# Side-chain changes in a nanobody designed against a DndE family protein

The target is a DndE family protein from Erysipelotrichales: MVQRIKISNKATDYLDKMQNKLHLSSKAAILRICISLSLNDSTLLNGTFLYDNNNGFDISLDTLFGDYSVFFEGLIKNHYKKEMTDKEYVEQVIGHIERGIVILYGEFATTNTTHELIKRLVDDYR

The starting nanobody, numbered sequentially along its chain: QVQLQESGGGLVQAGGSLRLSCAASERISSLGAIGWFRQGPGKEREFAAAILLFVDFTYYADSVKGRFTISRDNDKNTVYLQMNSLKPDDTAVYYCAAPRSARLSLLVNPSGYDYWGQGTQVTVSS

Computed backbone of the complex, before any changes:
């Protein structure tokens, strides 16, 4: 069975703005970066990022992760160091997108490509 | 878990080129990232280049930017480091490495990598 996620209208607006400016990058790639950024923070998600009434952008997990589904599943499950139901996993995927997209959008204003955006974040951590 | 093996090192004259290979024991898409590090005589291991595989993002140390290029072959589970315009200062043992968790904050830091190859010697003569 193919599971799907839906993100908030706010996250959708940020995604659309970044995709439009960055036009060489897919939405799925941007969302994968968001998850990676969110998991860079050792802090567990708070309730603000765990939504159950999102009505924005809709994507299947297969399309979101492509060939990297094993990597992201491991990344998320190891972050919490416990077993997850499929429902809990989907909730964590959505929550990490919601947290990460705020971070990524915050760096967005001065970049023209996904590569430049990630480079800025990596440079800031050096 | 994953095992990494470098190859392609050797002796080359300044201005020459070499291509290093990093072969993984499993699919590189499950790793999320591969980093190249080098250790010259009497020096600490330093960052050379890295790739985030889930977004095709590449990042280079200033000392190699424009001369070194990372590429990959998913079918062969291999990442390559093409090294052009080699200088005597590029003489080092070159290591490839993979993280358990590909964090952007540690992309250029050896502590962000959990799996290491045994290294391949590159010697650039004048």
């Amino acid at each position: 069975m193919v599971q799907r996620i839906k993100i908030s209208n706010k996250a959708t607006d940020y995604l659309d703005k970044m995709q439009n400016k960055l036009h060489l990058s897919s939405k799925a790639a941007i969302l994968r970066i968001c998850i990676s950024l969110s998991l860079n923070d050792s802090t567990l998600l708070n309730g603000t990022f765990l939504y159950d009434n999102n009505n924005g952008f809709d994507i299947s997990l297969d399309t979101l992760f492509g060939d990297y589904s094993v990597f992201f599943e491991g990344l998320i499950k190891n972050h919490y160091k416990k077993e997850m139901t499929d429902k809990e996993y989907v909730e964590q995927v959505i929550g990490h997108i919601e947290r990460g997209i705020v971070i990524l959008y915050g760096e967005f204003a001065t970049t023209n490509t996904t590569h430049e955006l990630i480079k800025r974040l990596v440079d800031d951590y050096r | 878990q994953v095992q990494l093996q470098e190859s392609g090192g050797g002796l080359v004259q300044a201005g020459g080129s070499l291509r290093l290979s990093c072969a993984a024991s499993e699919r590189i898409s499950s790793l999320g990232a591969i980093g190249w590090f080098r250790q010259g005589p009497g020096k600490e291991r330093e960052f050379a280049a890295a790739i985030l595989l889930f977004v095709d993002f590449t990042y280079y140390a200033d000392s190699v930017k424009g001369r070194f290029t990372i590429s990959r072959d998913n079918d062969k589970n291999t990442v390559y480091l093409q090294m052009n315009s080699l200088k005597p200062d590029d003489t080092a043992v070159y290591y490839c490495a993979a993280p358990r968790s590909a964090r952007l904050s540690l992309l250029v830091n050896p502590s962000g990598y959990d799996y290491w190859g045994q290294g391949t010697q590159v010697t650039v003569s004048s």

All structures and shifts in binding here are computed predictions, with no measurement to confirm them.

Under R103N/L104I, the first trial, the interface is predicted to become stronger. In the binder's CDR3, R103 hydrogen-bonds to the backbone of target L39 and N40, while the shorter asparagine rests against N40 and hydrogen-bonds to it. Next door, isoleucine moves the hydrophobic contact from target L37 to L121. Either change could be responsible, and both enter the parent sequence, the best design so far.

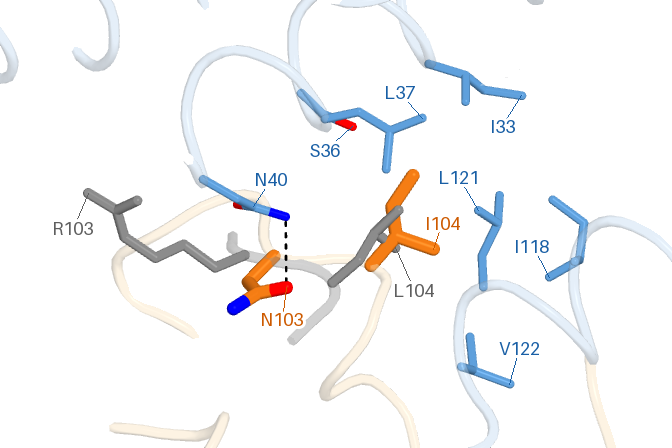
R103N/L104I near target L37, N40 and L121, with old side chains in gray, new ones in orange and target residues in blue. In every panel, a dashed line is a polar contact in that particular model; the text counts only contacts that most of the models share.

Here's what Y59D/N109E does to this binder: it leaves predicted affinity about the same. Y59 in CDR2 lies against target H115 and K119. Aspartate gives up H115 but forms a salt bridge with K119, and E109 adds another with target R126. The new charge pairs may only offset the lost aromatic packing, and neither change is kept.

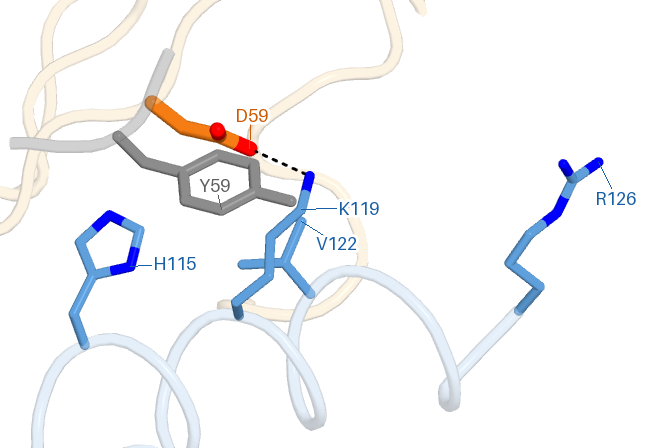
Y59D beside target H115 and K119.

In this binder, P99L greatly boosts predicted binding. Neither residue at this CDR3 position makes steady contact with the target. Elsewhere, binder L52 gains contact with target I118 and binder F54 loses target I33, which hardly explains so large an effect. Removing proline's backbone constraint may let the loop settle differently. L99 joins the parent sequence.

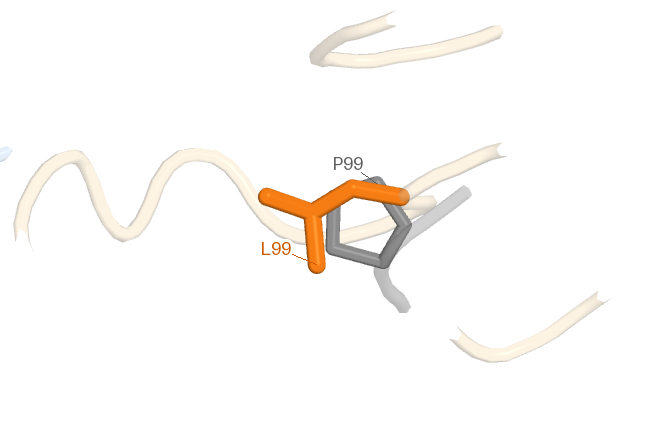
P99L, with no target residue close enough to be drawn.

For S105G against this target, the computed verdict is little effect. This CDR3 serine only grazes target L121, V122 and D124, and glycine is similarly peripheral, so the hydroxyl seems dispensable. The parent sequence stays as it is.

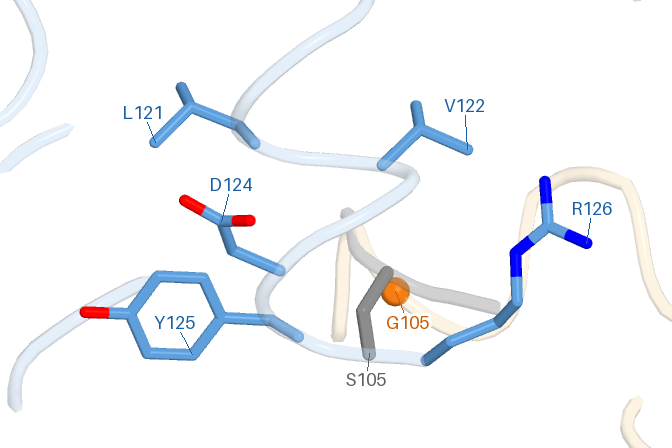
S105G near target L121, V122, D124 and Y125.

From what the model says, Y59R likely diminishes binding sharply. Arginine forms a salt bridge with target D123, but it loses tyrosine's contact with target H115 and brings a positive charge close to K119. Repulsion and lost packing plausibly outweigh the new bridge, and Y59 stays.

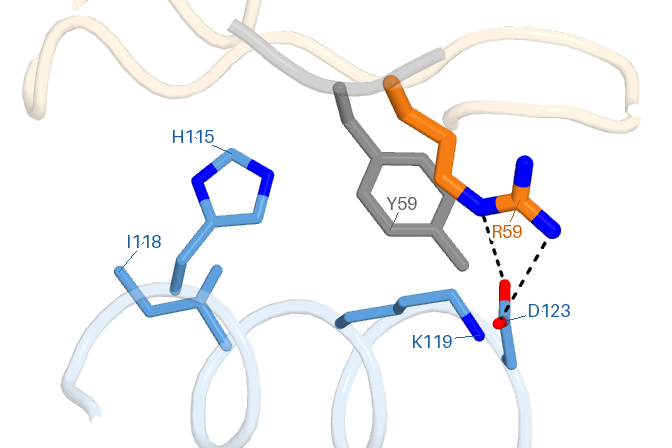
Y59R among target H115, K119 and D123.

Under L53R, the interface is expected to become much weaker. This CDR2 position keeps its backbone hydrogen bond to target Y68, and arginine adds packing and another hydrogen bond there. However, binder S29 loses target D67 and Y68, and binder L52 loses target I118. The long, charged side chain may unsettle its neighbors, and it is dropped.

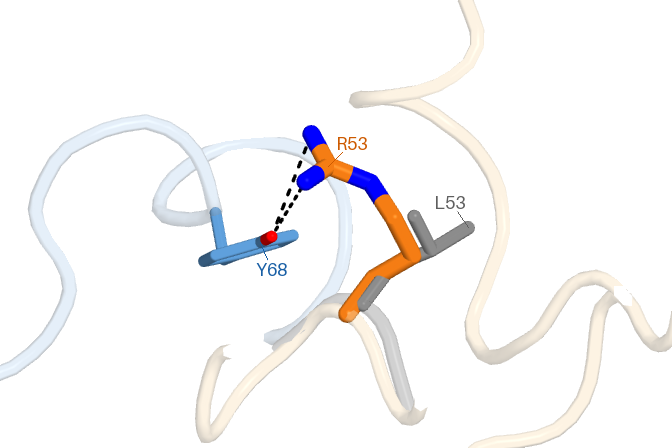
L53R next to target Y68.

Here's what A102Y does: it lowers predicted affinity steeply. In CDR3, alanine's methyl group sits against target S36 and F71. Tyrosine keeps S36, reaches target L39, N40 and L75, and hydrogen-bonds to the L39 backbone, but it loses F71. The spot may suit a small residue, however much more a large one can touch. A102 remains.

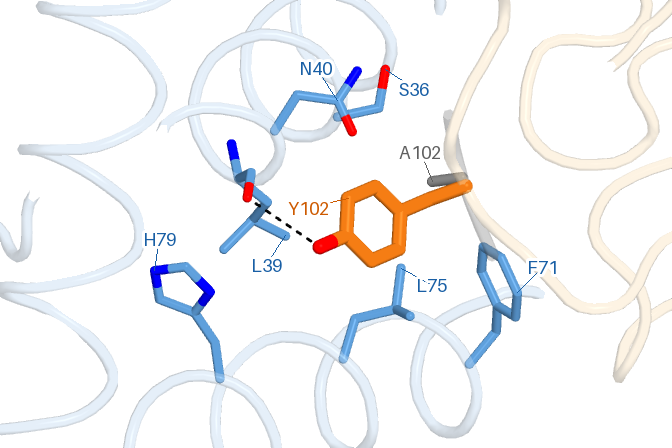
A102Y among target S36, L39, N40, F71 and L75.

In this binder, L31F/S105G boosts modelled binding. Position 31 in CDR1 only brushes target F71 before and after, and G105 skims the target's C-terminal end. Since S105G alone made little difference, the gain probably comes from phenylalanine or from the pairing, though no new contact accounts for it. Both changes enter the parent sequence.

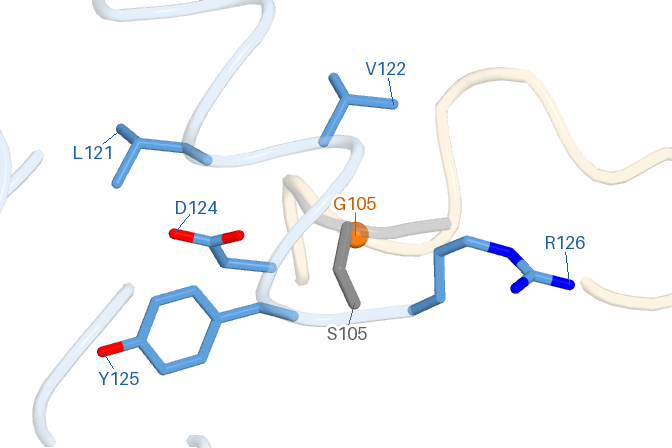
S105G near target L121, V122, Y125 and R126.

For R100L/S101T, the prediction is roughly neutral. These CDR3 positions remain at the fringe of target F71 and L75, so replacing a charged side chain with a hydrophobic one creates no firm contact. The pair is not carried forward.

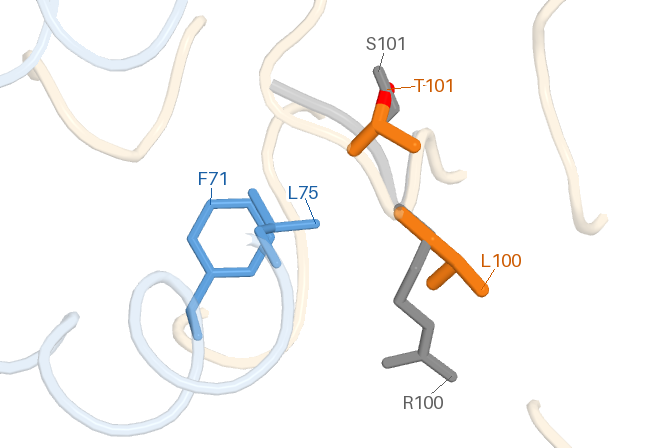
R100L/S101T near target F71 and L75.

According to the model, S29D/Y59G likely weakens binding a great deal. S29 in CDR1 rests on target D67 and Y68, and aspartate keeps Y68 but sets a negative charge beside D67. Glycine at 59 removes the ring that meets target H115 and K119. Both changes could be costly, and neither is kept.

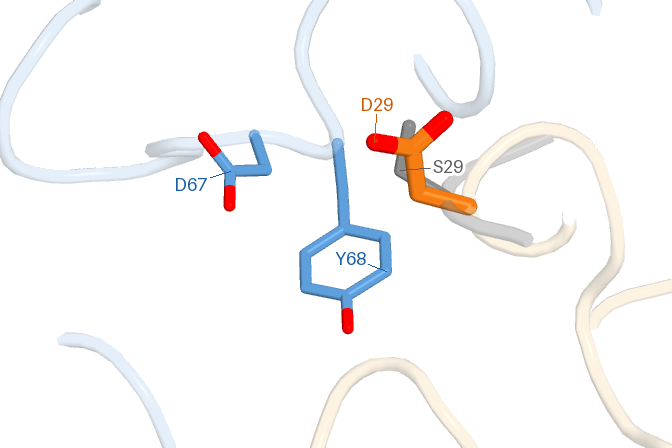
S29D beside target D67 and Y68.

Under G32L/I104Y, the modelled interface becomes far weaker. Leucine in CDR1 makes fuller contact with target F71 than glycine does. At 104, tyrosine keeps target L121 but trades V122 for S36 and L37, hydrogen-bonding to S36, while binder F54 loses its own contact with S36. The added bulk may crowd the interface, and the parent sequence stands.

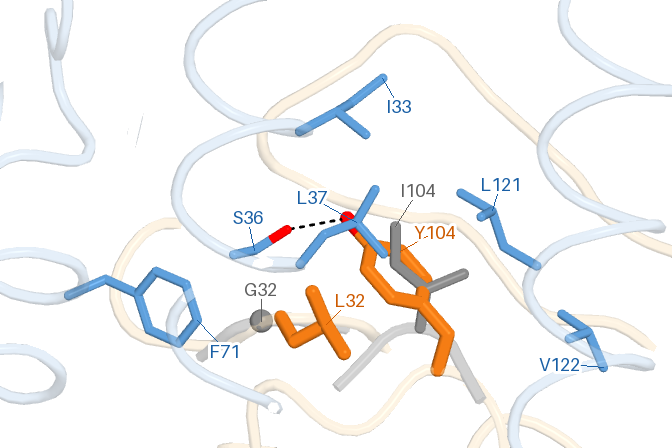
G32L/I104Y among target S36, L37, F71, L121 and V122.

Here's what F31Y/L53Y does to this binder: it greatly lowers computed affinity. Position 31 still just grazes target F71. Tyrosine at 53 lies against target S36, giving up leucine's packing and backbone hydrogen bond with Y68. That loss is a plausible cause, although the trial does not separate the changes. Both are discarded.

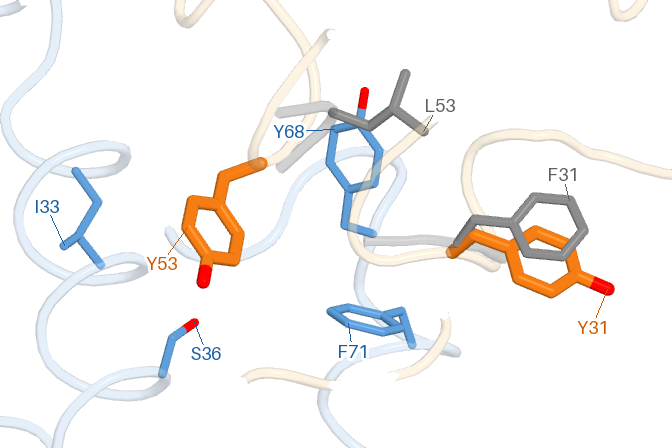
F31Y/L53Y near target S36, Y68 and F71.

In this binder, G32N/S101F severely reduces predicted binding. Both original residues are small and lie at the edge of target F71. The variant cannot be placed reliably on the target, so contacts offer no explanation. The parent sequence is unchanged.

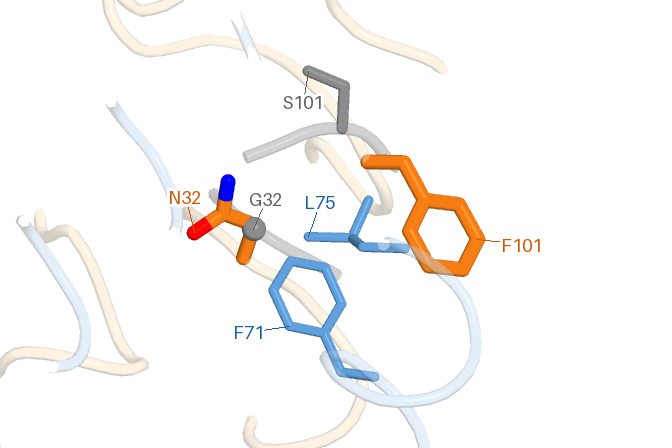
G32N/S101F with target F71 and L75.

For Y59A/G105L against this target, the computed verdict is strongly unfavorable. Leucine at 105 makes firmer contact with target L121 and Y125 than glycine does, but alanine at 59 no longer reaches target H115 or K119. As with Y59G, losing the ring without a compensating interaction may be the cost, though leucine could contribute. Neither is adopted.

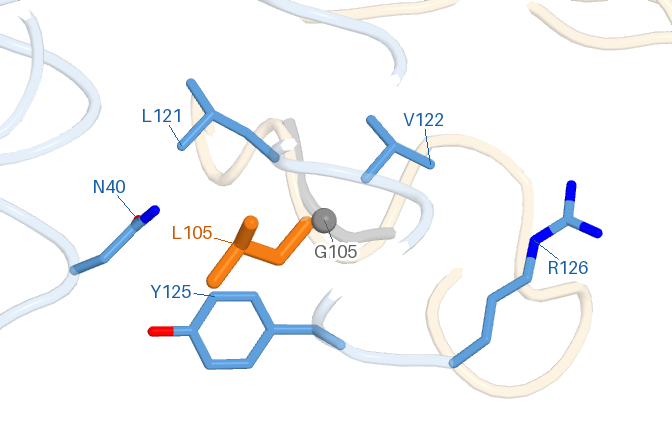
G105L near target L121, V122 and Y125.

From what the model says, L52S/A102V likely diminishes binding by a wide margin. Valine keeps alanine's contacts with target S36 and F71 and adds L75, while position 52 has no steady target contact before or after. Valine's branching may fit poorly, or serine may remove hydrophobic support within CDR2. The pair is set aside.

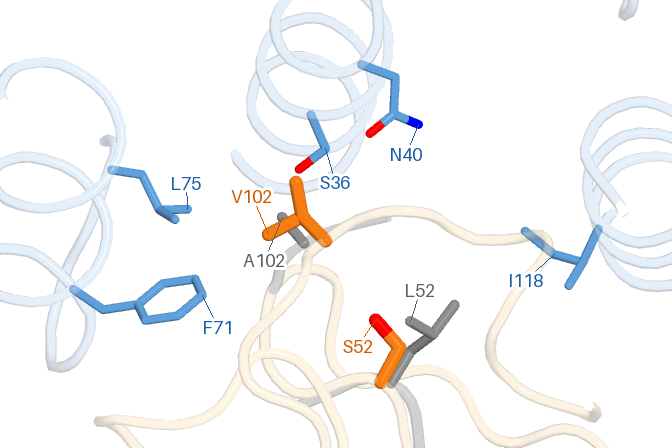
L52S/A102V with target S36, F71, L75 and I118.

Under F31Y/R100K, the interface is predicted to be about as strong as before. Both changes are conservative, preserving an aromatic ring and a positive charge, and both positions stay in glancing contact with target F71. The parent sequence keeps F31 and R100.

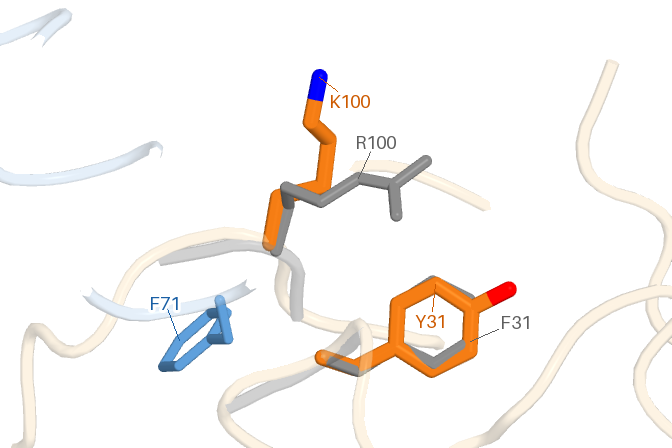
F31Y/R100K near target F71.

Here's what R100D/A102F does: it lowers predicted affinity. Aspartate reverses the charge at 100 while still hardly reaching target F71. Phenylalanine at 102 keeps target S36 but loses F71, as tyrosine did, again suggesting a preference for a small residue, although the charge reversal may matter too. Neither change is kept.

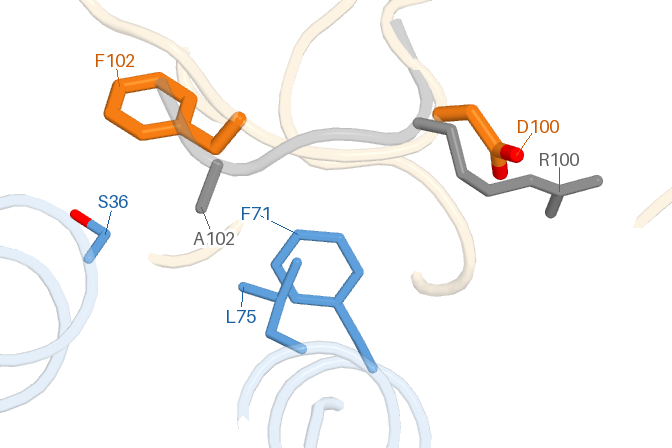
R100D/A102F near target S36, F71 and L75.

The best design overall carries L31F/P99L/R103N/L104I/S105G. It has a confidently modelled interface and is predicted to bind far better than the starting nanobody.

Its sequence: QVQLQESGGGLVQAGGSLRLSCAASERISSFGAIGWFRQGPGKEREFAAAILLFVDFTYYADSVKGRFTISRDNDKNTVYLQMNSLKPDDTAVYYCAALRSANIGLLVNPSGYDYWGQGTQVTVSS

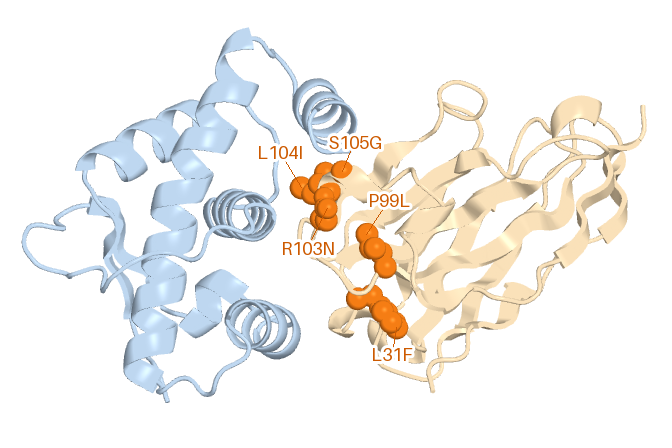
The whole final complex, with the target in pale blue, the binder in pale orange and the side chains that differ from the start as orange spheres.

The predictions favor a largely hydrophobic surface built from CDR2 and CDR3. In CDR2, L53 holds target Y68, F54 meets target R32, S36, Y68 and F72, and V55 touches target L24 and I33. The binder's aromatic F57 and Y59 cover the target helix from T114 to K119. Binder S29 and framework R72 also engage target Y68. Of these binder positions, 54, 55, 57 and 72 are never varied, so their roles rest on modelled contacts alone.

In CDR3, the favored combination is a small alanine at 102 against target S36 and F71, a hydrogen-bonding asparagine at 103 by target N40, and aliphatic residues at 104, 107 and 108 around target L121 and V122. Leucine is strongly preferred to proline at 99 despite having no steady target contact, and phenylalanine at 31 is favored in company with G105.

The predictions argue against bulk at binder position 102, arginine at 53 and a positive charge at 59 beside target K119. Paired changes also cast doubt on tyrosine at 53 or 104, larger residues at 32, very small ones at 59 and an acid next to target D67. Extra contacts alone are a poor guide, since several variants gain them and still lose predicted affinity.